# Side-chain swaps in a nanobody against a DUF2384 domain-containing protein

The target was a DUF2384 domain-containing protein from Hyphomicrobiales.

Target sequence, possibly a single domain of the protein: MSNEARAKRETADDGKEAGNFPAVLPPDFIVGSDRLDRLRQMGFSNDEIYAIVAPRRTLDRRIQTGRMLSAGESDRVLRLERVHEHAERTLGSRDKAGRWLRKENRALGGAIPIRLLESETGAYMVEEVLTRIDFGMFS

Starting nanobody, numbered sequentially along the chain: EVQLVESGGGLVQPGGSLTLSCAASGFTFSIDTMAWYRQAPGKKRELVAYISFSGLDAYMKSVKGRFTISRDNAKNSVYLQMNSLRAEDTAVYYCAASVGALKRDYWGQGTLVTVSS

Predicted complex (target, then binder):
């Protein structure tokens, strides 16, 4: 299959879900502990990072030794970044995204969105709600 | 017409460096995510790195620390700085762009990178 044929086929596909790739992040994407500072700049507290990404002692050890985050820790960091950026785009600002993520949500059965982000399934549910808001805004 | 055009591929010795560029043109909507994929002969295409509109980047494990993705939103361009190249990095590299407002992904035609002594 030629590169041109593949490129044209993918640009003609209107029936798929949103073109927000990567839709499924490969499990071998690994990040460094510097990424924790980026999460704080986005508005995540240390308590939230320690609850979702890894316990404080584990993350402190990563920083002290200069080692990369584990596959699971990296997945959770990248997930937090992705979901927060999605919320910022959907809701119009970082501040609105931050508030939305931290309030009980009826579409999620009363769950608080940020607490669902520890798991891929929970993050999928949160992003589905954001996607419905997106399409309601465009339709 | 919407186009993604890659450049910068070529033949390089192991340990060498290359910078790939991809210029996007004809887009009337903002590009959400830009990415580099690669496909070696006889293998499936794999995601190498991506970068969000706000600059949040990520990398496959085998290239982390050697490759750096960056983007220039004013030029709708994405770049891949490849350092410490290895024979296993030999592949055709494809630029990709996602436009969520249109539910569409766009692909370039690819640029060949050969790492050989």
């Amino acid at each position: 299959m030629s590169n041109e044929a593949r490129a044209k086929r993918e640009t003609a596909d209107d029936g798929k879900e949103a073109g927000n790739f990567p839709a499924v992040l490969p499990p071998d994407f690994i990040v460094g502990s510097d990424r924790l500072d980026r999460l704080r700049q986005m508005g995540f507290s240390n308590d939230e990072i320690y609850a979702i990404v890894a316990p404080r002692r584990t993350l402190d050890r990563r920083i002290q030794t200069g080692r990369m985050l584990s596959a699971g820790e990296s997945d959770r960091v990248l997930r937090l970044e992705r979901v927060h950026e999605h919320a910022e785009r959907t809701l119009g600002s970082r501040d609105k995204a931050g508030r939305w993520l931290r309030k009980e949500n009826r579409a999620l059965g009363g769950a608080i969105p940020i607490r669902l982000l520890e798991s891929e399934t929970g993050a999928y549910m949160v992003e589905e709600v954001l996607t419905r808001i997106d399409f309601g805004m465009f339709s | 017409e919407v186009q993604l055009v890659e450049s910068g591929g070529g033949l390089v010795q192991p340990g060498g460096s290359l910078t790939l560029s991809c210029a996007a043109s004809g887009f009337t909507f903002s590009i959400d995510t830009m990415a580099w994929y690669r496909q070696a002969p006889g293998k499936k295409r794999e995601l190498v790195a991506y970068i969000s509109f706000s600059g949040l980047d990520a990398y496959m494990k085998s290239v982390k620390g050697r490759f750096t993705i960056s983007r220039d939103n004013a030029k709708n361009s994405v770049y891949l700085q490849m350092n410490s190249l290895r024979a296993e990095d030999t592949a055709v590299y494809y630029c990709a762009a996602s436009v969520g407002a249109l539910k569409r992904d766009y692909w370039g035609q690819g640029t060949l990178v050969t790492v050989s002594s």

Every structure and outcome here came from computational prediction, and nothing was measured in a laboratory.

Mutant 1. The swap Ala58→Leu enlarged a small residue in the binder's CDR2 that rested against target Phe29. Predicted affinity decreased, and the starting design remained the running best. The mutant could not be placed reliably on the target, so its contacts were unknown. A branched side chain may have been hard to accommodate where a methyl group had sat.

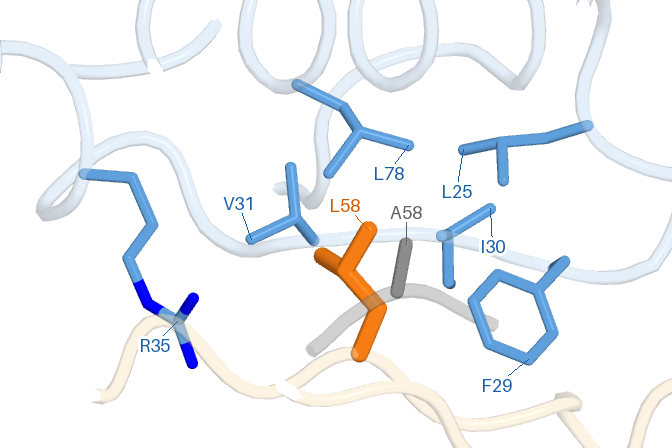
Ala58→Leu, with the old side chain in gray, the new one in orange, and target residues including Leu25, Phe29 and Leu78 in blue. Each close-up shows one of several predicted models, with close polar atoms joined by dashes; the text follows the consensus of the predictions, so the two can differ.

Mutant 2. Leu56→His changed a CDR2 residue that lay against target Arg38, Met42 and Glu81. The calculation disfavored the swap. No dependable binding arrangement emerged. Leucine probably suited the nonpolar surface formed by methionine and the carbon stems of the two charged residues, which a rigid, polar imidazole would cover less well.

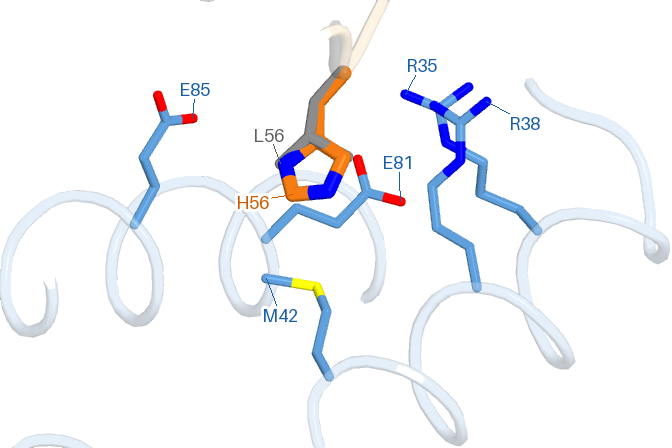
Leu56→His laid onto the earlier design's pose, with target Arg38, Met42 and Glu81.

Mutant 3. In CDR3, Ser98→Leu replaced a serine that touched target Phe21 and hydrogen-bonded to the backbone of target Gly19 and Asn20. The result was a predicted loss. The geometry of the new complex was uncertain, but leucine lacks a hydroxyl and needs more room, and either difference could have mattered so close to the target loop.

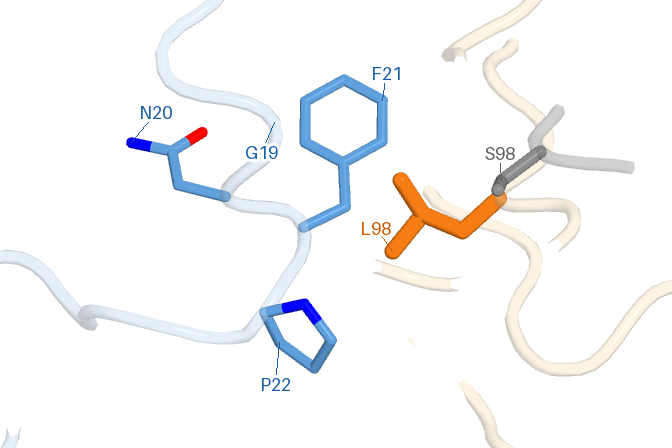
Ser98→Leu beside target Gly19, Asn20, Phe21 and Pro22.

Mutant 4. Phe53→Arg put a positive charge in CDR2, where the phenyl ring had only grazed target Glu85 and Arg89. Predicted affinity was essentially unchanged, and the starting design was retained. The mutant's placement was too uncertain to establish a salt bridge with Glu85. The ring may have contributed little, or any attraction to the glutamate may have been offset by the target's nearby arginine.

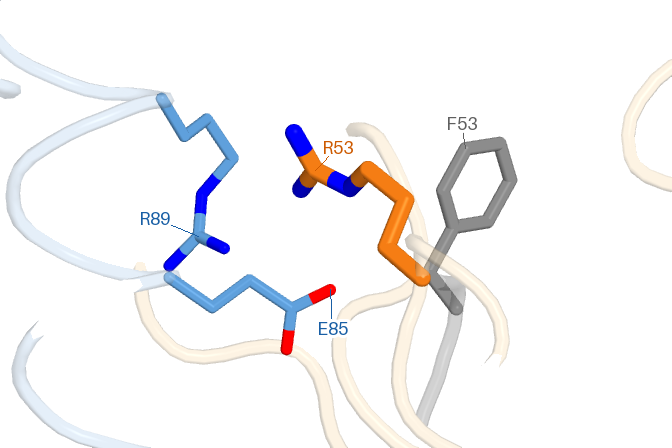
Phe53→Arg with target Glu85 and Arg89.

Mutant 5. Tyr50→Arg exchanged a CDR2 aromatic residue that leaned on target Leu25 and Phe29. Predicted affinity increased, and this mutant became the running best. The binder shifted on the target, with Arg50 keeping the Leu25 contact but not the one with Phe29. A flexible chain may have let it settle more comfortably than a rigid ring did, although the contacts alone did not explain the gain.

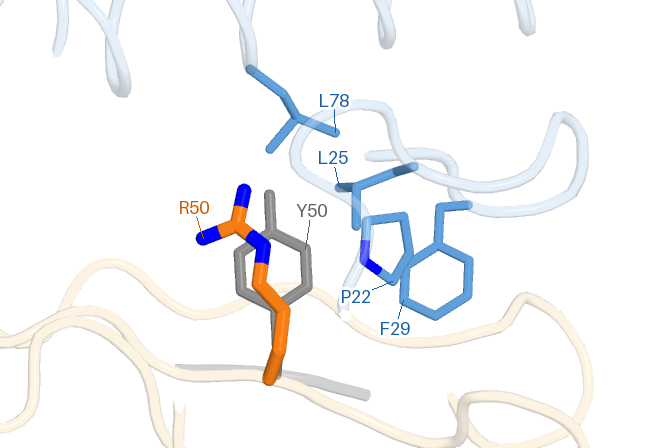
Tyr50→Arg among target Pro22, Leu25, Phe29 and Leu78.

Mutant 6. With Arg50 carried forward, Leu56→Tyr altered the CDR2 leucine, which now contacted target Arg38 and Glu81. The swap was computed to be unfavorable. It yielded no trustworthy model of the contacts. Since histidine had also fared poorly, this site seemed to prefer an aliphatic side chain to a flat ring bearing polar atoms.

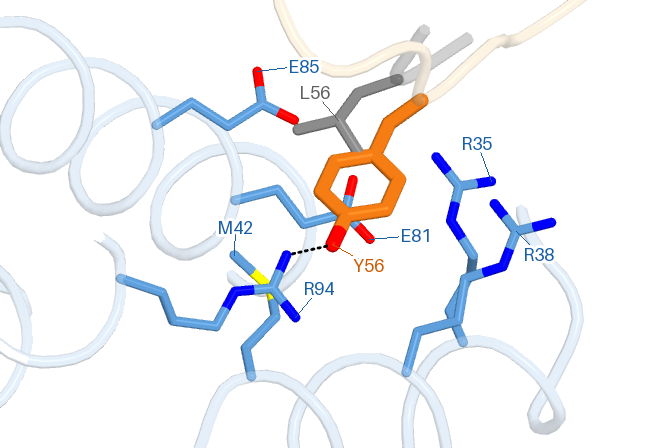
Leu56→Tyr near target Arg35, Arg38, Met42 and Glu81.

Mutant 7. Gly100→Leu added a side chain at a CDR3 position that had no consistent contact with the target. The calculation favored it, and Leu100 joined Arg50 in the running best. The binder's position changed, and the leucine lay against His86 on a target helix. Covering that ring probably buried additional surface, and replacing glycine may also have made the binder's loop less flexible.

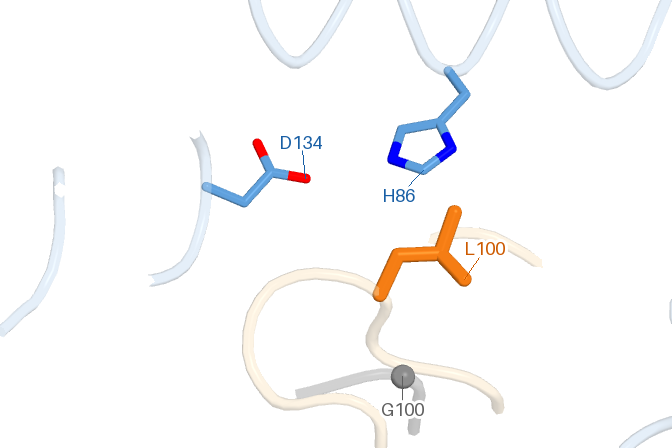
Gly100→Leu with target His86 and Asp134.

Mutant 8. Ser98→Ile introduced a β-branched residue into CDR3, where serine still touched target Phe21. A large predicted loss followed. Ile98 found no lasting partner, the binder moved, and its Ala35, Tyr37 and Asp105 all lost contact with Phe21. New contacts from binder Leu47 to target Pro26 and from binder Ala58 to target Leu78 did not compensate. Together with the leucine mutant, this suggested that bulk at position 98 crowded the pocket holding Phe21.

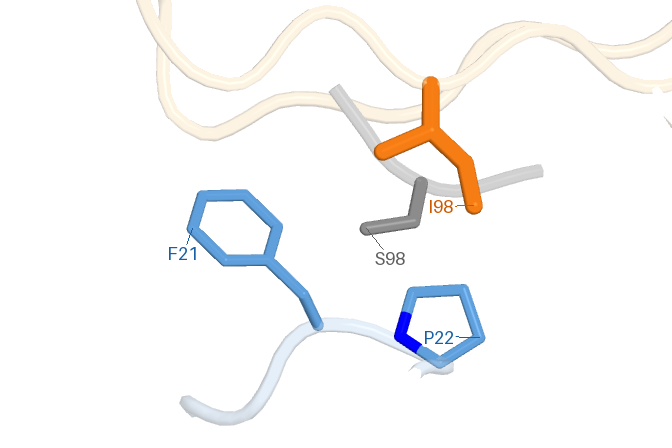
Ser98→Ile beside target Phe21 and Pro22.

Mutant 9. Ala101→Met lengthened a CDR3 residue that only brushed target Asp134, Phe135 and Phe138. The swap was computed to be neutral and was not kept. Met101 lay against Asp134 and Phe135, while binder Ala58 and Lys64 gained contacts with target Leu78 and Met68, respectively. Binder Lys103, however, parted from target Thr131. That loss, or the cost of ordering a flexible methionine, may have canceled the added packing.

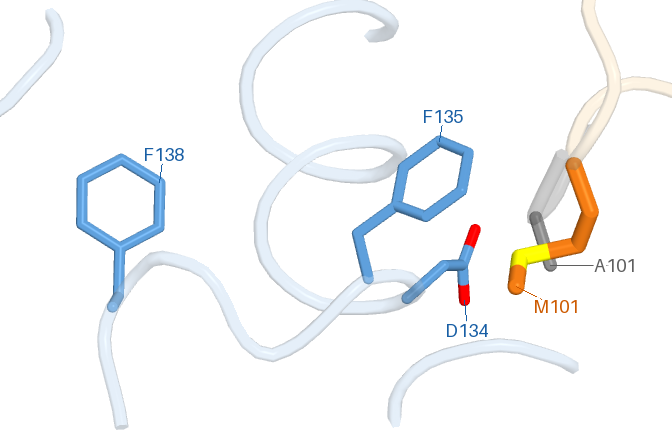
Ala101→Met with target Asp134, Phe135 and Phe138.

Mutant 10. Lys103→Gly removed a CDR3 side chain that formed a salt bridge with target Glu128 and touched target Thr131. Predicted affinity fell. The glycine made only glancing contact with target Glu17 and Gly19, although binder Ser54 gained packing against target Glu85. The likely costs were the missing charge pair, the missing carbon chain and a looser loop.

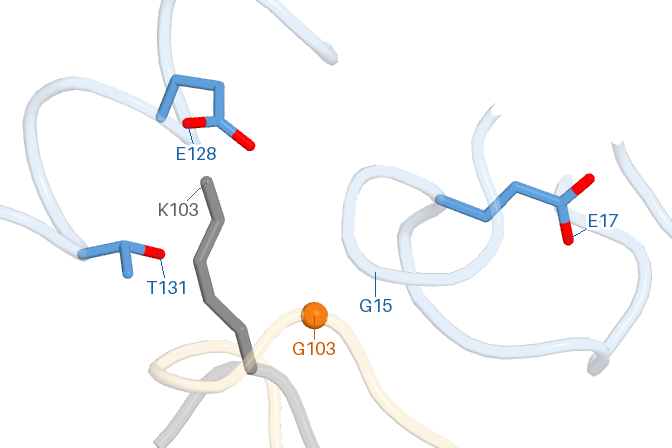
Lys103→Gly with target Gly15, Glu17, Glu128 and Thr131.

Mutant 11. Asp57→Gln neutralized and lengthened a CDR2 residue whose backbone hydrogen-bonded to target Arg35. The calculation strongly disfavored this mutant. Its position on the target could not be assigned with confidence, and a backbone bond alone would not explain such sensitivity to the side chain. Asp57 had formed a salt bridge with target Arg38 in the starting design, so its negative charge may still have been useful near the two arginines.

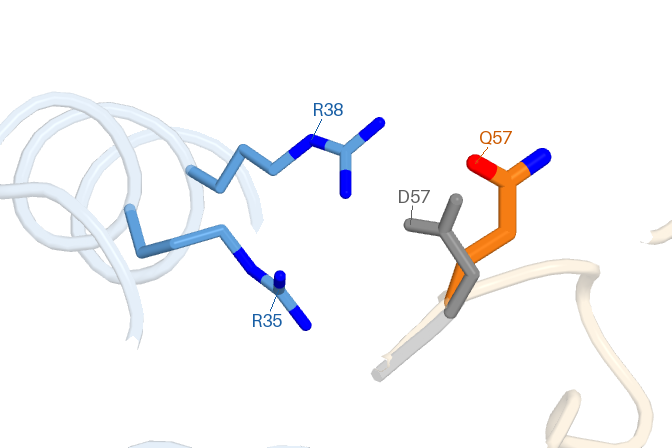
Asp57→Gln beside target Arg35 and Arg38.

Mutant 12. Arg50→His placed an imidazole in CDR2, where arginine rested on target Leu25. Predicted affinity decreased sharply. His50 touched target Phe29 instead, and the complex rearranged. The binder's own Phe29 met target Phe135 and its Ala58 met target Leu78, while its Lys103 left target Thr131. With both tyrosine and histidine ranking below arginine, position 50 appeared to benefit from a long, flexible, positively charged side chain.

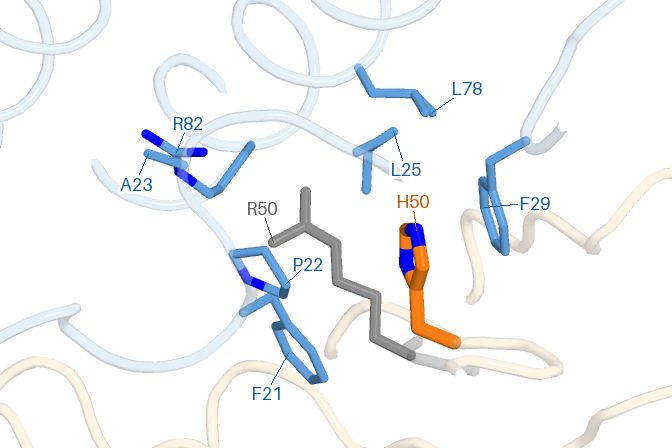
Arg50→His among target Phe21, Pro22, Leu25 and Phe29.

Mutant 13. In CDR1, Thr33→Tyr replaced a small residue that contacted target Phe21. This brought a large predicted gain, and the mutant, which also carried Arg50 and Leu100, became the running best. Tyr33 kept the Phe21 contact, binder Arg50 gained a hydrogen bond to the backbone of target Pro22, and binder Lys64 reached target Met68. The broad aromatic ring probably enclosed Phe21 more fully and helped seat the surrounding target loop.

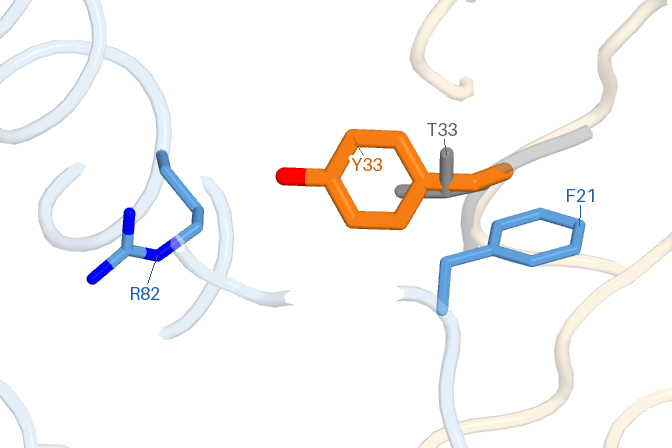
Thr33→Tyr with target Phe21 and Arg82.

Mutant 14. Arg104→Met removed the charge from a CDR3 residue joined to target Gly19 by a hydrogen bond between their backbones. Predicted affinity stayed about level, so Arg104 was retained. In a shifted complex, Met104 touched target Lys8, binder Ala101 met target His86, and binder Leu102 met target Phe21 and Ala23. Meanwhile, binder Leu100 left His86, and binder Asp105 lost its hydrogen bond to the Phe21 backbone. One set of contacts had apparently been traded for another of similar worth.

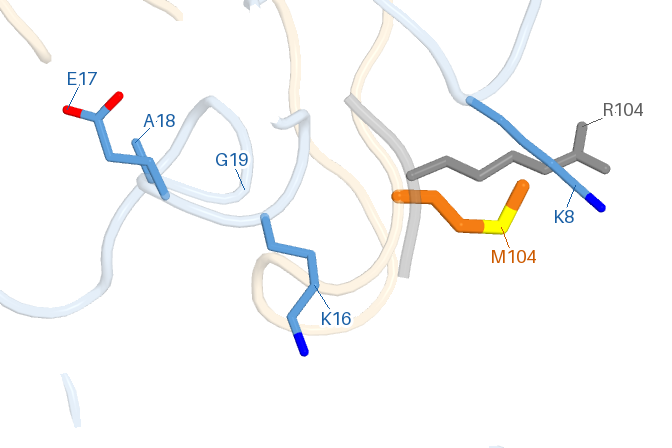
Arg104→Met near target Lys8, Lys16 and Gly19.

Mutant 15. Tyr33→Leu substituted an aliphatic side chain for the CDR1 ring lying against target Phe21. The swap was computed to be highly unfavorable. Leu33 scarcely reached target Phe21 and Arg82. Binder Arg50 and Lys61 lost hydrogen bonds to target Pro22 and Asp28, respectively, and binder Phe29 separated from target Phe138. Since neither threonine nor leucine matched tyrosine, its reach and flat face seemed to matter more than hydrophobicity alone, though a role for its hydroxyl remained possible.

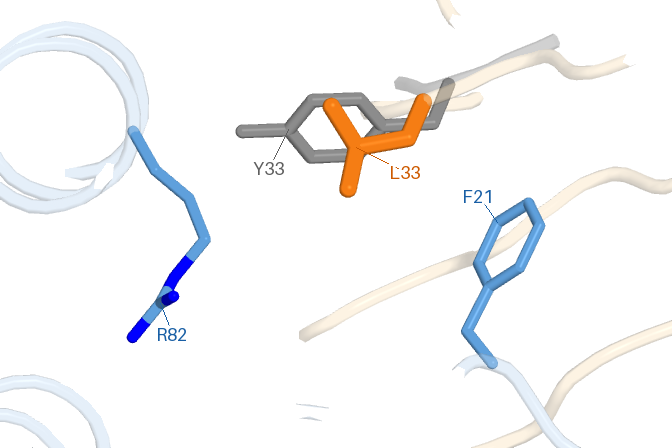
Tyr33→Leu with target Phe21 and Arg82.

Mutant 16. Tyr106→Ile changed a residue at the end of CDR3 that had no persistent partner on the target. The calculation returned a predicted loss. Isoleucine had no such partner either, so the contacts offered no explanation. The tyrosine may have supported the shape of the binder's own loop.

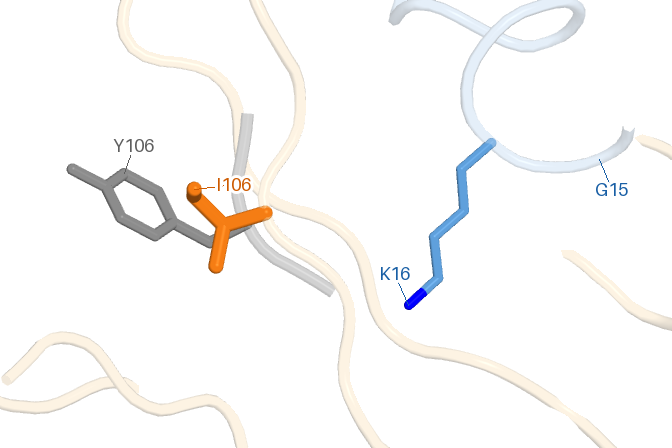
Tyr106→Ile with target Gly15 and Lys16.

Mutant 17. Ala58→Leu was made again, now in a running best whose CDR2 alanine lightly touched target Leu25, Phe29 and Leu78. Predicted affinity dropped steeply. Leu58 packed against all three, and binder Tyr33 gained a contact with target Pro22. However, the binder shifted, its Lys61 lost packing and a hydrogen bond with target Asp28, and its Lys64 left target Met68. The larger residue probably acted as a wedge, gaining local contact at the expense of the neighboring framework.

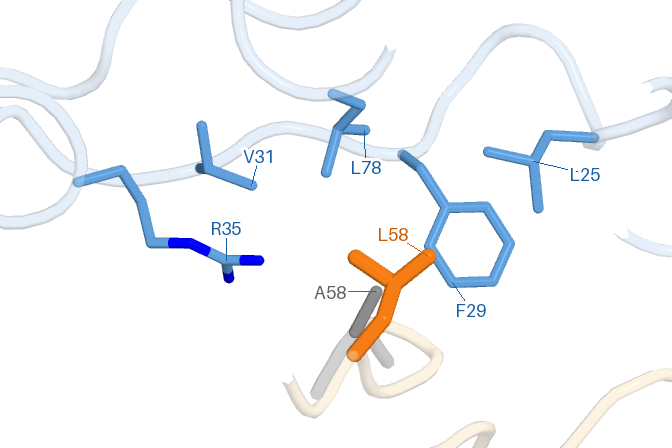
Ala58→Leu among target Leu25, Phe29, Val31, Arg35 and Leu78.

The best design overall was mutant 13, which combined Thr33→Tyr, Tyr50→Arg and Gly100→Leu. Its predicted affinity was far above that of the starting design, and its interface was modelled with confidence.

Final nanobody sequence: EVQLVESGGGLVQPGGSLTLSCAASGFTFSIDYMAWYRQAPGKKRELVARISFSGLDAYMKSVKGRFTISRDNAKNSVYLQMNSLRAEDTAVYYCAASVLALKRDYWGQGTLVTVSS

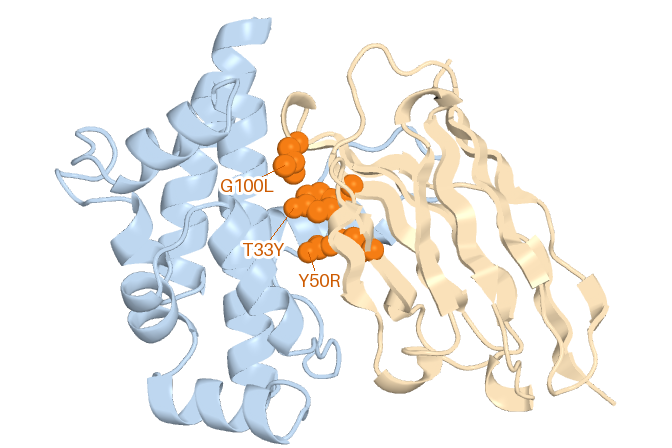
The whole final complex, with the target in pale blue, the binder in pale orange, and the side chains that differ from the start as orange spheres.

Above all, the predictions favored a binder that enclosed target Phe21. In the final model, binder Tyr33, Ala35, Tyr37, Arg50, Ala96, Ser98 and Asp105 surrounded this loop residue. The preferred side chains were an aromatic ring at position 33, a small serine at 98, and a long, flexible arginine at 50 that could hydrogen-bond to the target backbone. Farther along the same target loop, Asp28 and Phe29 were met by binder framework residues Leu47, Met60 and Lys61, with alanine preferred nearby at 58.

Against the target's helices, the predictions favored leucine at binder position 56 beside target Arg38 and Glu81, and leucine at 100 on target His86. They also favored keeping the binder's acidic Asp57 near target Arg35 and Arg38, and its long, basic Lys103 near target Glu128 and Thr131. Binder Ser52 and Ser54 hydrogen-bonded to target Glu85, and binder Asp32 paired with target Arg89, although no swap tested these three positions.

The changes to avoid, by the same calculations, were added bulk at binder positions 58 and 98, polar rings at 50 and 56, removal of the charged side chains at 57 and 103, and aliphatic replacements for the tyrosines at 33 and 106. The swaps at 53, 101 and 104 made little difference. Extra packing tended to be favored only when the contacts around target Phe21 and Asp28 survived, and even then it did not guarantee a predicted gain.